Interviewer: The target is the GSKIP domain-containing protein from Agaricaceae: MASSFFGQELHRALREQGPAIHSFKIVNAGPLQAVARVKILEGHTIEVLLTQQGYKVDCKPNEGMSSTFESVEDLLHSLSPLYAQRRSEALFEALKRLS

The starting nanobody is: QVQLVESGGGLVQPGGSLRLSCAASGFGFNDSSNIVMGWFRQAPGQGLEAVAAISGKYGDTYYADSVKGRFTISRDNSKNTLYLQMNSLRAEDTAVYYCAAADFDYEYYTIDEYYWGQGTLVTVSS

Predicted complex (target, then binder):
């Protein structure tokens, strides 16, 4: 079976988050979906599912509160206040270097 | 072609207020999470100081310690315009204020492209 485009895309998207997350690991990659465990800056781990329909948190089957996001950035910004804070700090530090 | 045009500067007494505007043209701040806008200032004989910034998509903000609680950055995406509300102005706020826009790379923490306005003078004097 050829490797999943979803696995490659999920890996790329999470790698691009840099220090705005602690770590991630792709734990499943197939032809129709990929799953990563992502340790967010709040200190706990979420499972991120990527399919043709987008990104969602794949925590428990009966949560009923999972949303589908167009990007992993949208998902992380929604779920991790420290993610949003870290990206704001990085942004301002980079702008200060233009001085 | 991208242009940033500042307005709203002028002479004001200490304790007063001004609102600066920065109209962007030739480039839209759509829902890109990589676009950031900010305000810089340069007092006479000094270098540039970053004052405040706001992200394009989510509206996250940051302020220099010297202006926290007194200045508020905001954005109107429908008008493609950035604002800086400056309250409780002090003599040390006297500077030329510049609007800036940048394309930020969150993976490498780098600015790929950046643009500056012409500047608007704010003078705080009694």
């Amino acid at each position: 079976m050829a490797s999943s485009f979803f696995g490659q895309e999920l890996h790329r998207a999470l790698r691009e988050q840099g220090p705005a997350i602690h770590s991630f690991k792709i734990v499943n990659a197939g032809p129709l979906q990929a799953v990563a465990r992502v340790k967010i800056l709040e200190g706990h781990t979420i499972e991120v599912l990527l399919t043709q329909q987008g990104y969602k948190v794949d925590c428990k089957p009966n949560e009923g509160m999972s949303s589908t996001f167009e990007s992993v950035e949208d998902l992380l910004h929604s779920l991790s206040p420290l993610y949003a804070q870290r990206r704001s700090e990085a942004l301002f530090e980079a702008l200060k270097r233009l001085s | 072609q991208v242009q940033l045009v500042e307005s709203g500067g002028g002479l004001v007494q200490p304790g007063g207020s001004l609102r600066l505007s920065c109209a962007a043209s030739g480039f839209g701040f759509n829902d890109s999470s990589n676009i950031v806008m900010g305000w810089f200032r340069q007092a006479p004989g000094q270098g540039l100081e970053a004052v405040a910034a706001i992200s394009g998509k989510y509206g996250d903000t940051y302020y220099a310690d010297s202006v926290k609680g007194r200045f508020t950055i905001s954005r109107d995406n429908s008008k493609n315009t950035l604002y800086l509300q400056m309250n409780s102005l002090r003599a040390e706020d006297t500077a030329v204020y510049y609007c800036a826009a940048a394309d930020f790379d969150y993976e490498y923490y780098t600015i790929d492209e950046y643009y500056w306005g012409q500047g608007t003078l704010v003078t705080v004097s009694s």

Designer: All structures and binding outcomes here are computed, not measured.

Interviewer: Numbering each chain sequentially, what does I111L in the binder's CDR3 do?

Designer: It gives a predicted gain and becomes the working design. Leucine keeps isoleucine's hydrophobic contacts with target Ala94 and Leu98 but loses Leu95, so the contacts don't explain the gain.

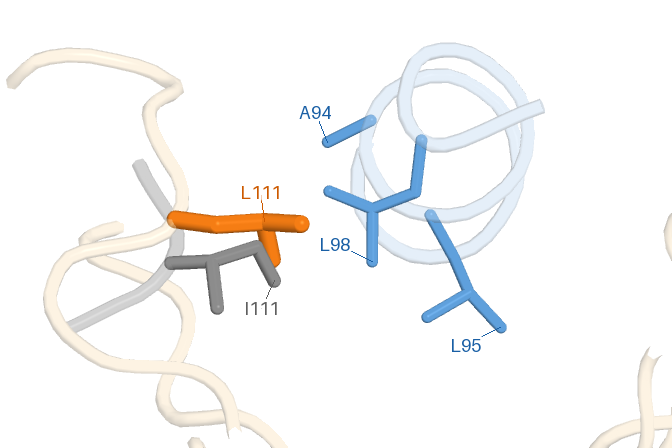
I111L beside target Ala94, Leu95 and Leu98, with the old side chain gray, the new one orange and target residues blue. The close-ups each come from a single predicted structure, whose polar contacts are dashed; the discussion ignores those that don't recur across predictions.

Interviewer: What about S33G in CDR1 with K57S in CDR2?

Designer: That is a large predicted loss. Ser33's hydrogen bond to target Arg87 disappears, as does Lys57's salt bridge to target Asp74. Either could matter.

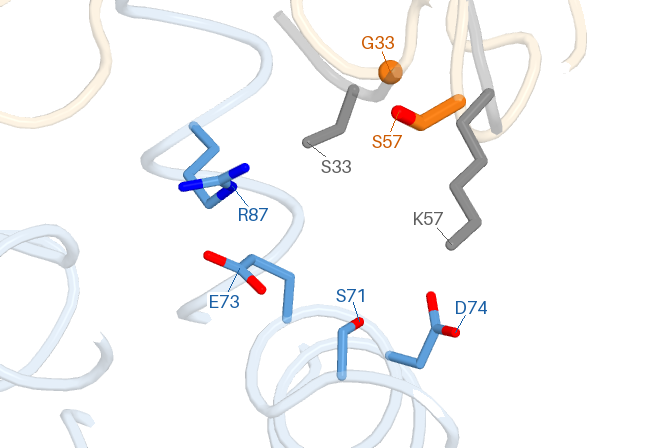
K57S and S33G near target Asp74 and Arg87.

Interviewer: And S55F, Y58P, Y62D and F104V together?

Designer: The variant is far inferior by the score and cannot be placed reliably. It removes the rings contacting target His77 (Tyr58), Phe92 and Lys96 (Tyr62), and Ala90, Leu91 and Ala94 (Phe104), which may cost too much packing.

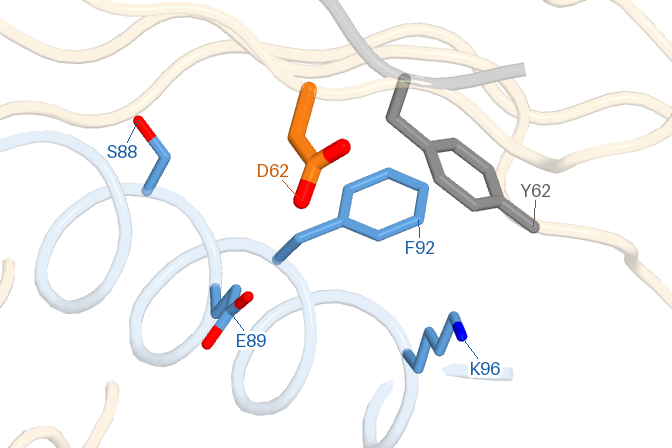
Y62D near target Phe92 and Lys96.

Interviewer: How does Y58R fare alone?

Designer: It brings a large predicted loss, with no dependable binding geometry. In CDR2, Tyr58 hydrogen-bonds to target Asp74, including its backbone, and rests against His77. Arginine's charge should suit aspartate, but apparently cannot replace that fit.

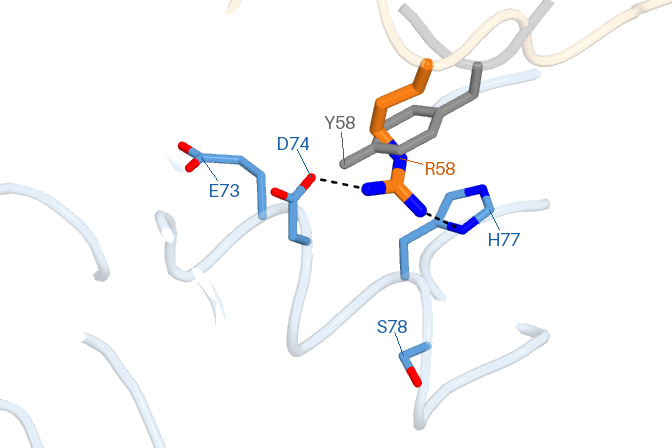
Y58R near target Asp74 and His77.

Interviewer: What happens with S33R, Y62F, F104L and Y109F?

Designer: The predicted loss is large, and the new contacts are uncertain. Tyr62 loses its hydroxyl, as does Tyr109, which lies against target Pro19 and Ala90. Position 33 also gains a positive charge where serine bonds to target Arg87. No single cause is isolated.

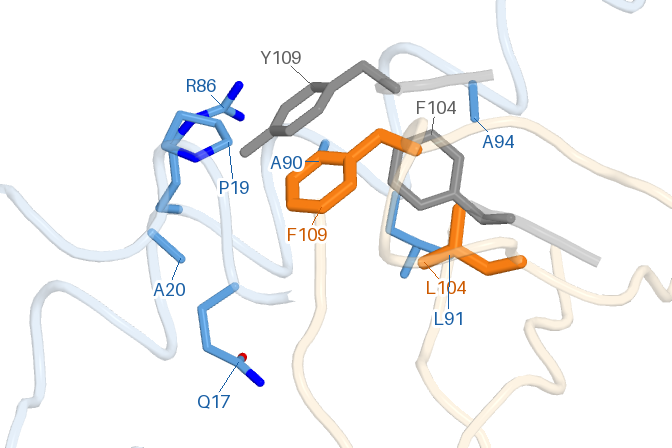
Y109F and F104L near target Pro19, Ala90, Leu91 and Ala94.

Interviewer: And I54Y, D60Y, Y106W and L111W?

Designer: By the score this is far inferior, without a trustworthy placement. Every side chain grows, including Asp60, which hydrogen-bonds to target Ser88, and Ile54, which grazes target Phe92. Crowding is one possible reason.

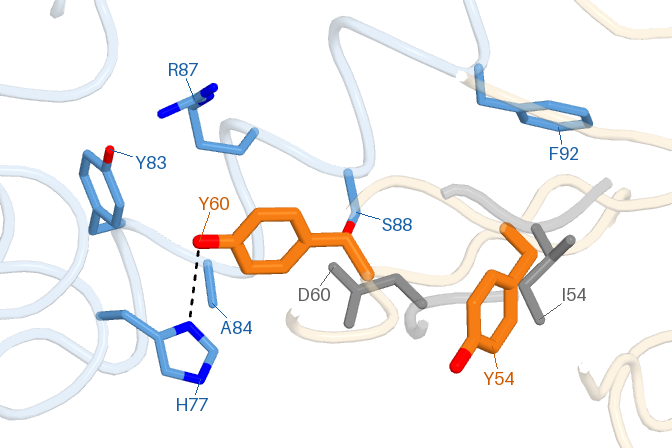
D60Y and I54Y near target Ser88 and Phe92.

Interviewer: What do G28S in CDR1 and S55D in CDR2 do?

Designer: They produce a predicted loss. Position 28 has no lasting contact either way. Ser55 only brushes target Leu91 and Phe92, whereas Asp55 sits against Leu91, perhaps a poor setting for a charge. Nearby, binder Asp60 trades its packing against target Ser88 and Phe92 for a hydrogen bond to His77.

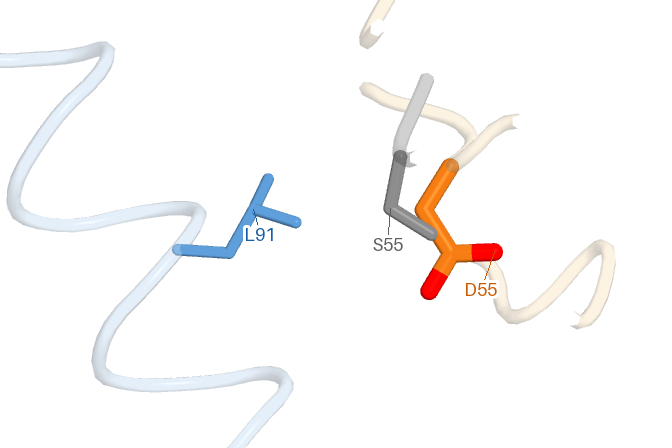
S55D beside target Leu91.

Interviewer: How about T61A in CDR2?

Designer: It is inferior by the score. Thr61's faint contact with target Phe92 goes, and its neighbors Asp60 and Tyr62 lose packing against target Phe92 and Lys96, respectively. Threonine may help position them.

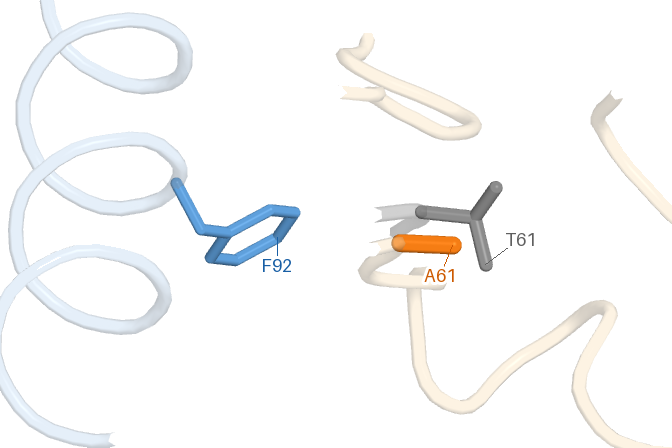
T61A beside target Phe92.

Interviewer: And K57R, T61A, Y106F and E113N?

Designer: A large predicted loss follows, and the binding arrangement is unresolved. Beforehand, Lys57 pairs with target Asp74, Tyr106 leans on target Arg87, and Glu113 has no consistent partner. T61A is unfavorable alone, but the contacts don't explain the larger drop.

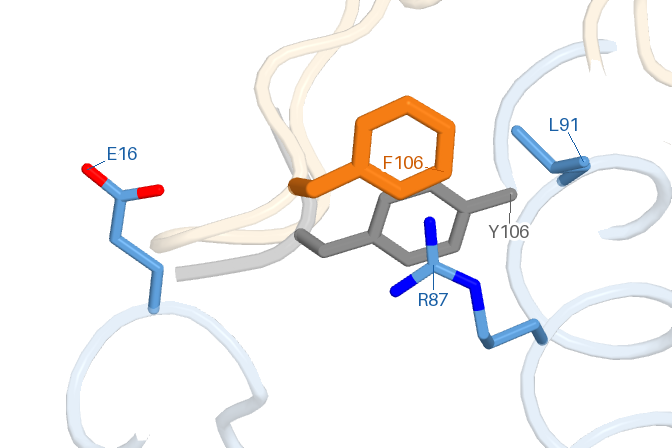
Y106F near target Glu16, Arg87 and Leu91.

Interviewer: What comes of A53W, K57R, T61V and Y114V?

Designer: The variant is inferior by the score. Ala53 touches only target Phe92, while tryptophan also reaches Ser88, Leu91 and Leu95, and Arg57 keeps the salt bridge. However, Val61 loses target Phe92, Val114 scarcely reaches target Leu98, and binder Val36 loses target Leu95. These losses may outweigh the added packing.

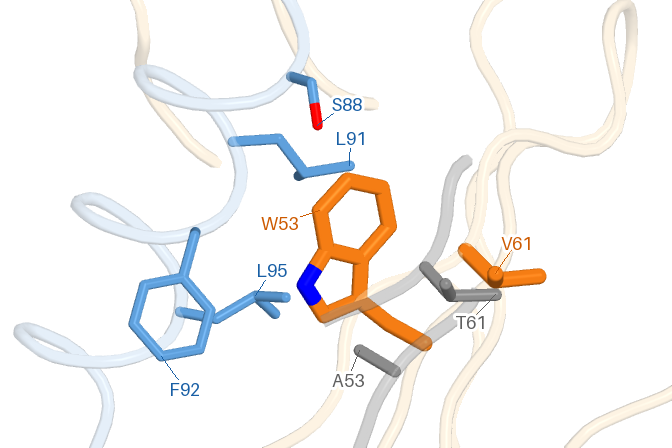
A53W and T61V near target Ser88, Leu91, Phe92 and Leu95.

Interviewer: What about just T61A and Y106F?

Designer: That pair is a predicted loss. Phe106 keeps target Arg87 and adds Leu91, but binder Asp60 again loses target Phe92. T61A could account for the result, leaving phenylalanine's own effect unclear.

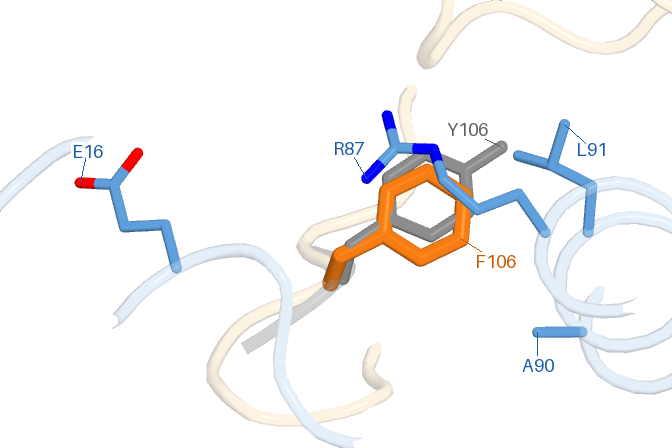
Y106F beside target Arg87 and Leu91.

Interviewer: And E107R in CDR3?

Designer: The charge reversal is inferior by the score. Glu107 forms a salt bridge with target Arg15 while lying against the like-charged Glu16. Arginine holds on to neither, suggesting that the bridge is worth more than relief from repulsion.

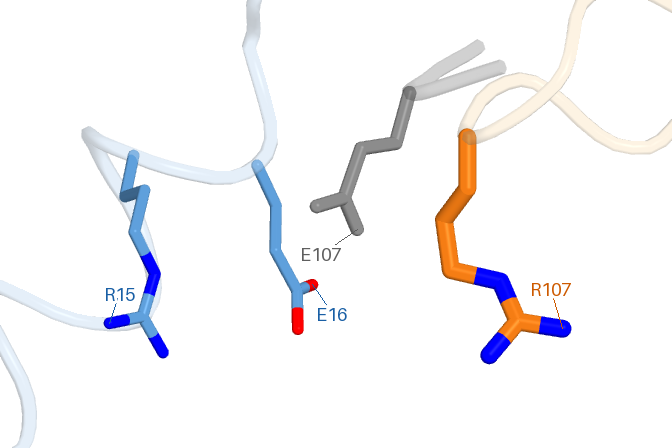
E107R near target Arg15 and Glu16.

Interviewer: How do S55W, Y58R, T61W and E107R fare?

Designer: They give a large predicted loss and no reliable docking position. Y58R and E107R, which replace partners of target Asp74 and Arg15, are each unfavorable alone. The tryptophans replace small residues near target Phe92, but their contribution is unknown.

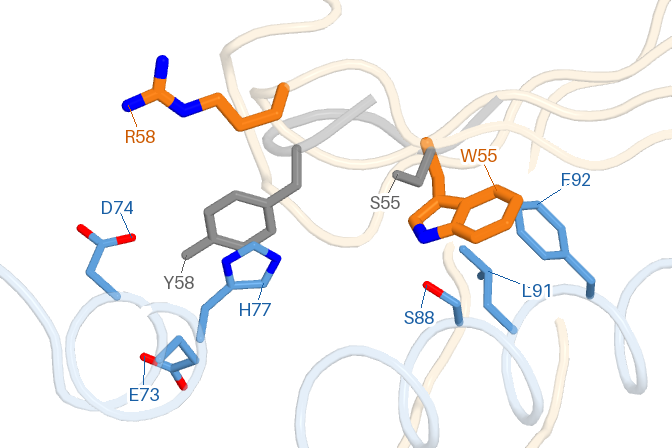
Y58R and S55W, overlaid on the earlier design's pose, near target Asp74, His77, Leu91 and Phe92.

Interviewer: What about Y58L, Y106L, Y109G and L111Y?

Designer: This is a predicted loss. Leu58 still touches target Asp74 and His77 but lacks tyrosine's hydrogen bonds. Gly109 keeps the backbone bond to target Arg97 but gives up Pro19 and Ala90. Leu106 adds target Gln17, and Tyr111 adds target Leu95 and a bond to Leu91's backbone, apparently without making up the difference.

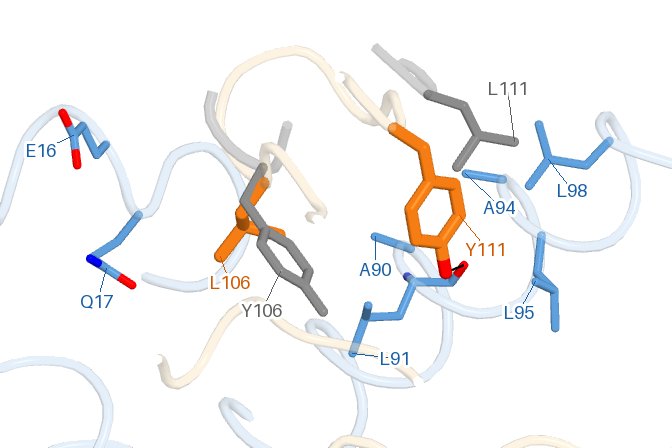
L111Y and Y106L near target Gln17, Leu91, Leu95 and Leu98.

Interviewer: And V36G, G56V, K57R and Y114I?

Designer: The variant is superior by the score, so all four join I111L in the working design. Arg57 preserves the bridge to target Asp74, and Ile114 the contact with target Leu98. Val56, like glycine, has no stable partner. In CDR1, Gly36 gives up valine's packing against target Leu91, Phe92 and Leu95, only skimming Leu91. Meanwhile, binder Ala50 and Ala53 gain target Phe92 and Leu91, respectively. Removing bulk may let the helix settle differently, though no mutation can be credited alone.

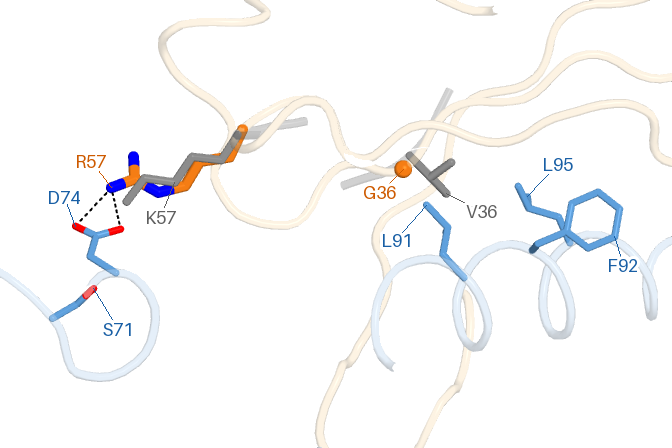
V36G and K57R near target Asp74, Leu91, Phe92 and Leu95.

Interviewer: What does S55D do with D112S?

Designer: The pair yields a predicted gain, and both are kept. Where Ser55 brushes target Leu91, Asp55 now forms a salt bridge with Arg87. Binder Arg57 adds a hydrogen bond to target Ser71, and Tyr58 meets target Arg87. Position 112 has no persistent contact before or after. The earlier S55D variant lacks this bridge, so aspartate's value may depend on reaching a positive partner, although the accompanying mutations also differ.

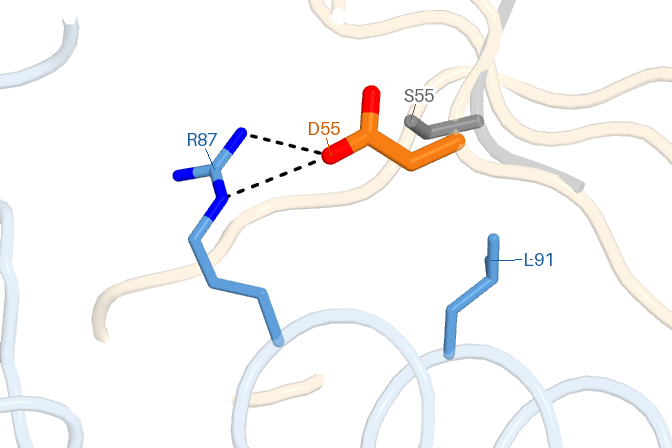
S55D near target Arg87 and Leu91.

Interviewer: Which design is best overall?

Designer: The one carrying V36G, S55D, G56V, K57R, I111L, D112S and Y114I. It is far superior to the start by the score, with a confidently predicted interface: QVQLVESGGGLVQPGGSLRLSCAASGFGFNDSSNIGMGWFRQAPGQGLEAVAAIDVRYGDTYYADSVKGRFTISRDNSKNTLYLQMNSLRAEDTAVYYCAAADFDYEYYTLSEIYWGQGTLVTVSS

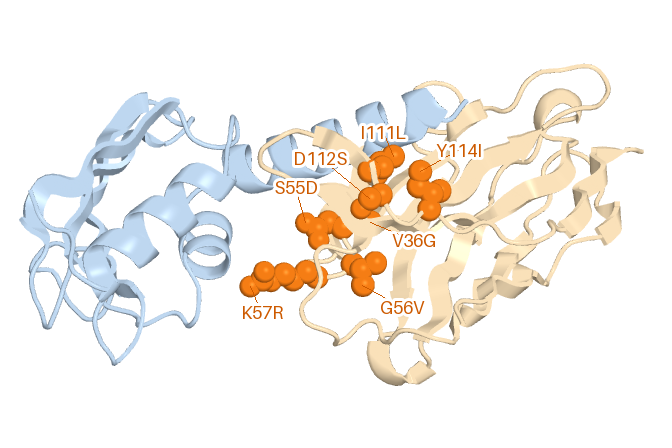
The final complex, with the target pale blue, the binder pale orange and side chains that differ from the start as orange spheres.

Interviewer: What does this target want from a binder?

Designer: The predictions favor hydrophobic cover along the target helix from Ala90 to Leu98. The binder supplies rings at Phe40, Tyr62, Phe104, Tyr109 and Trp116, aliphatic chains at Leu111 and Ile114, and small ones at Ala50 and Ala53.

Around that core, they favor matched polar partners: tyrosine at 58 for target Asp74 and His77, a positive residue at 57 for Asp74, glutamate at 107 for Arg15, and aspartate at 55 when it can reach Arg87.

They argue most directly against Y58R, E107R and T61A, and also against stripping several interface rings or adding several bulky side chains at once.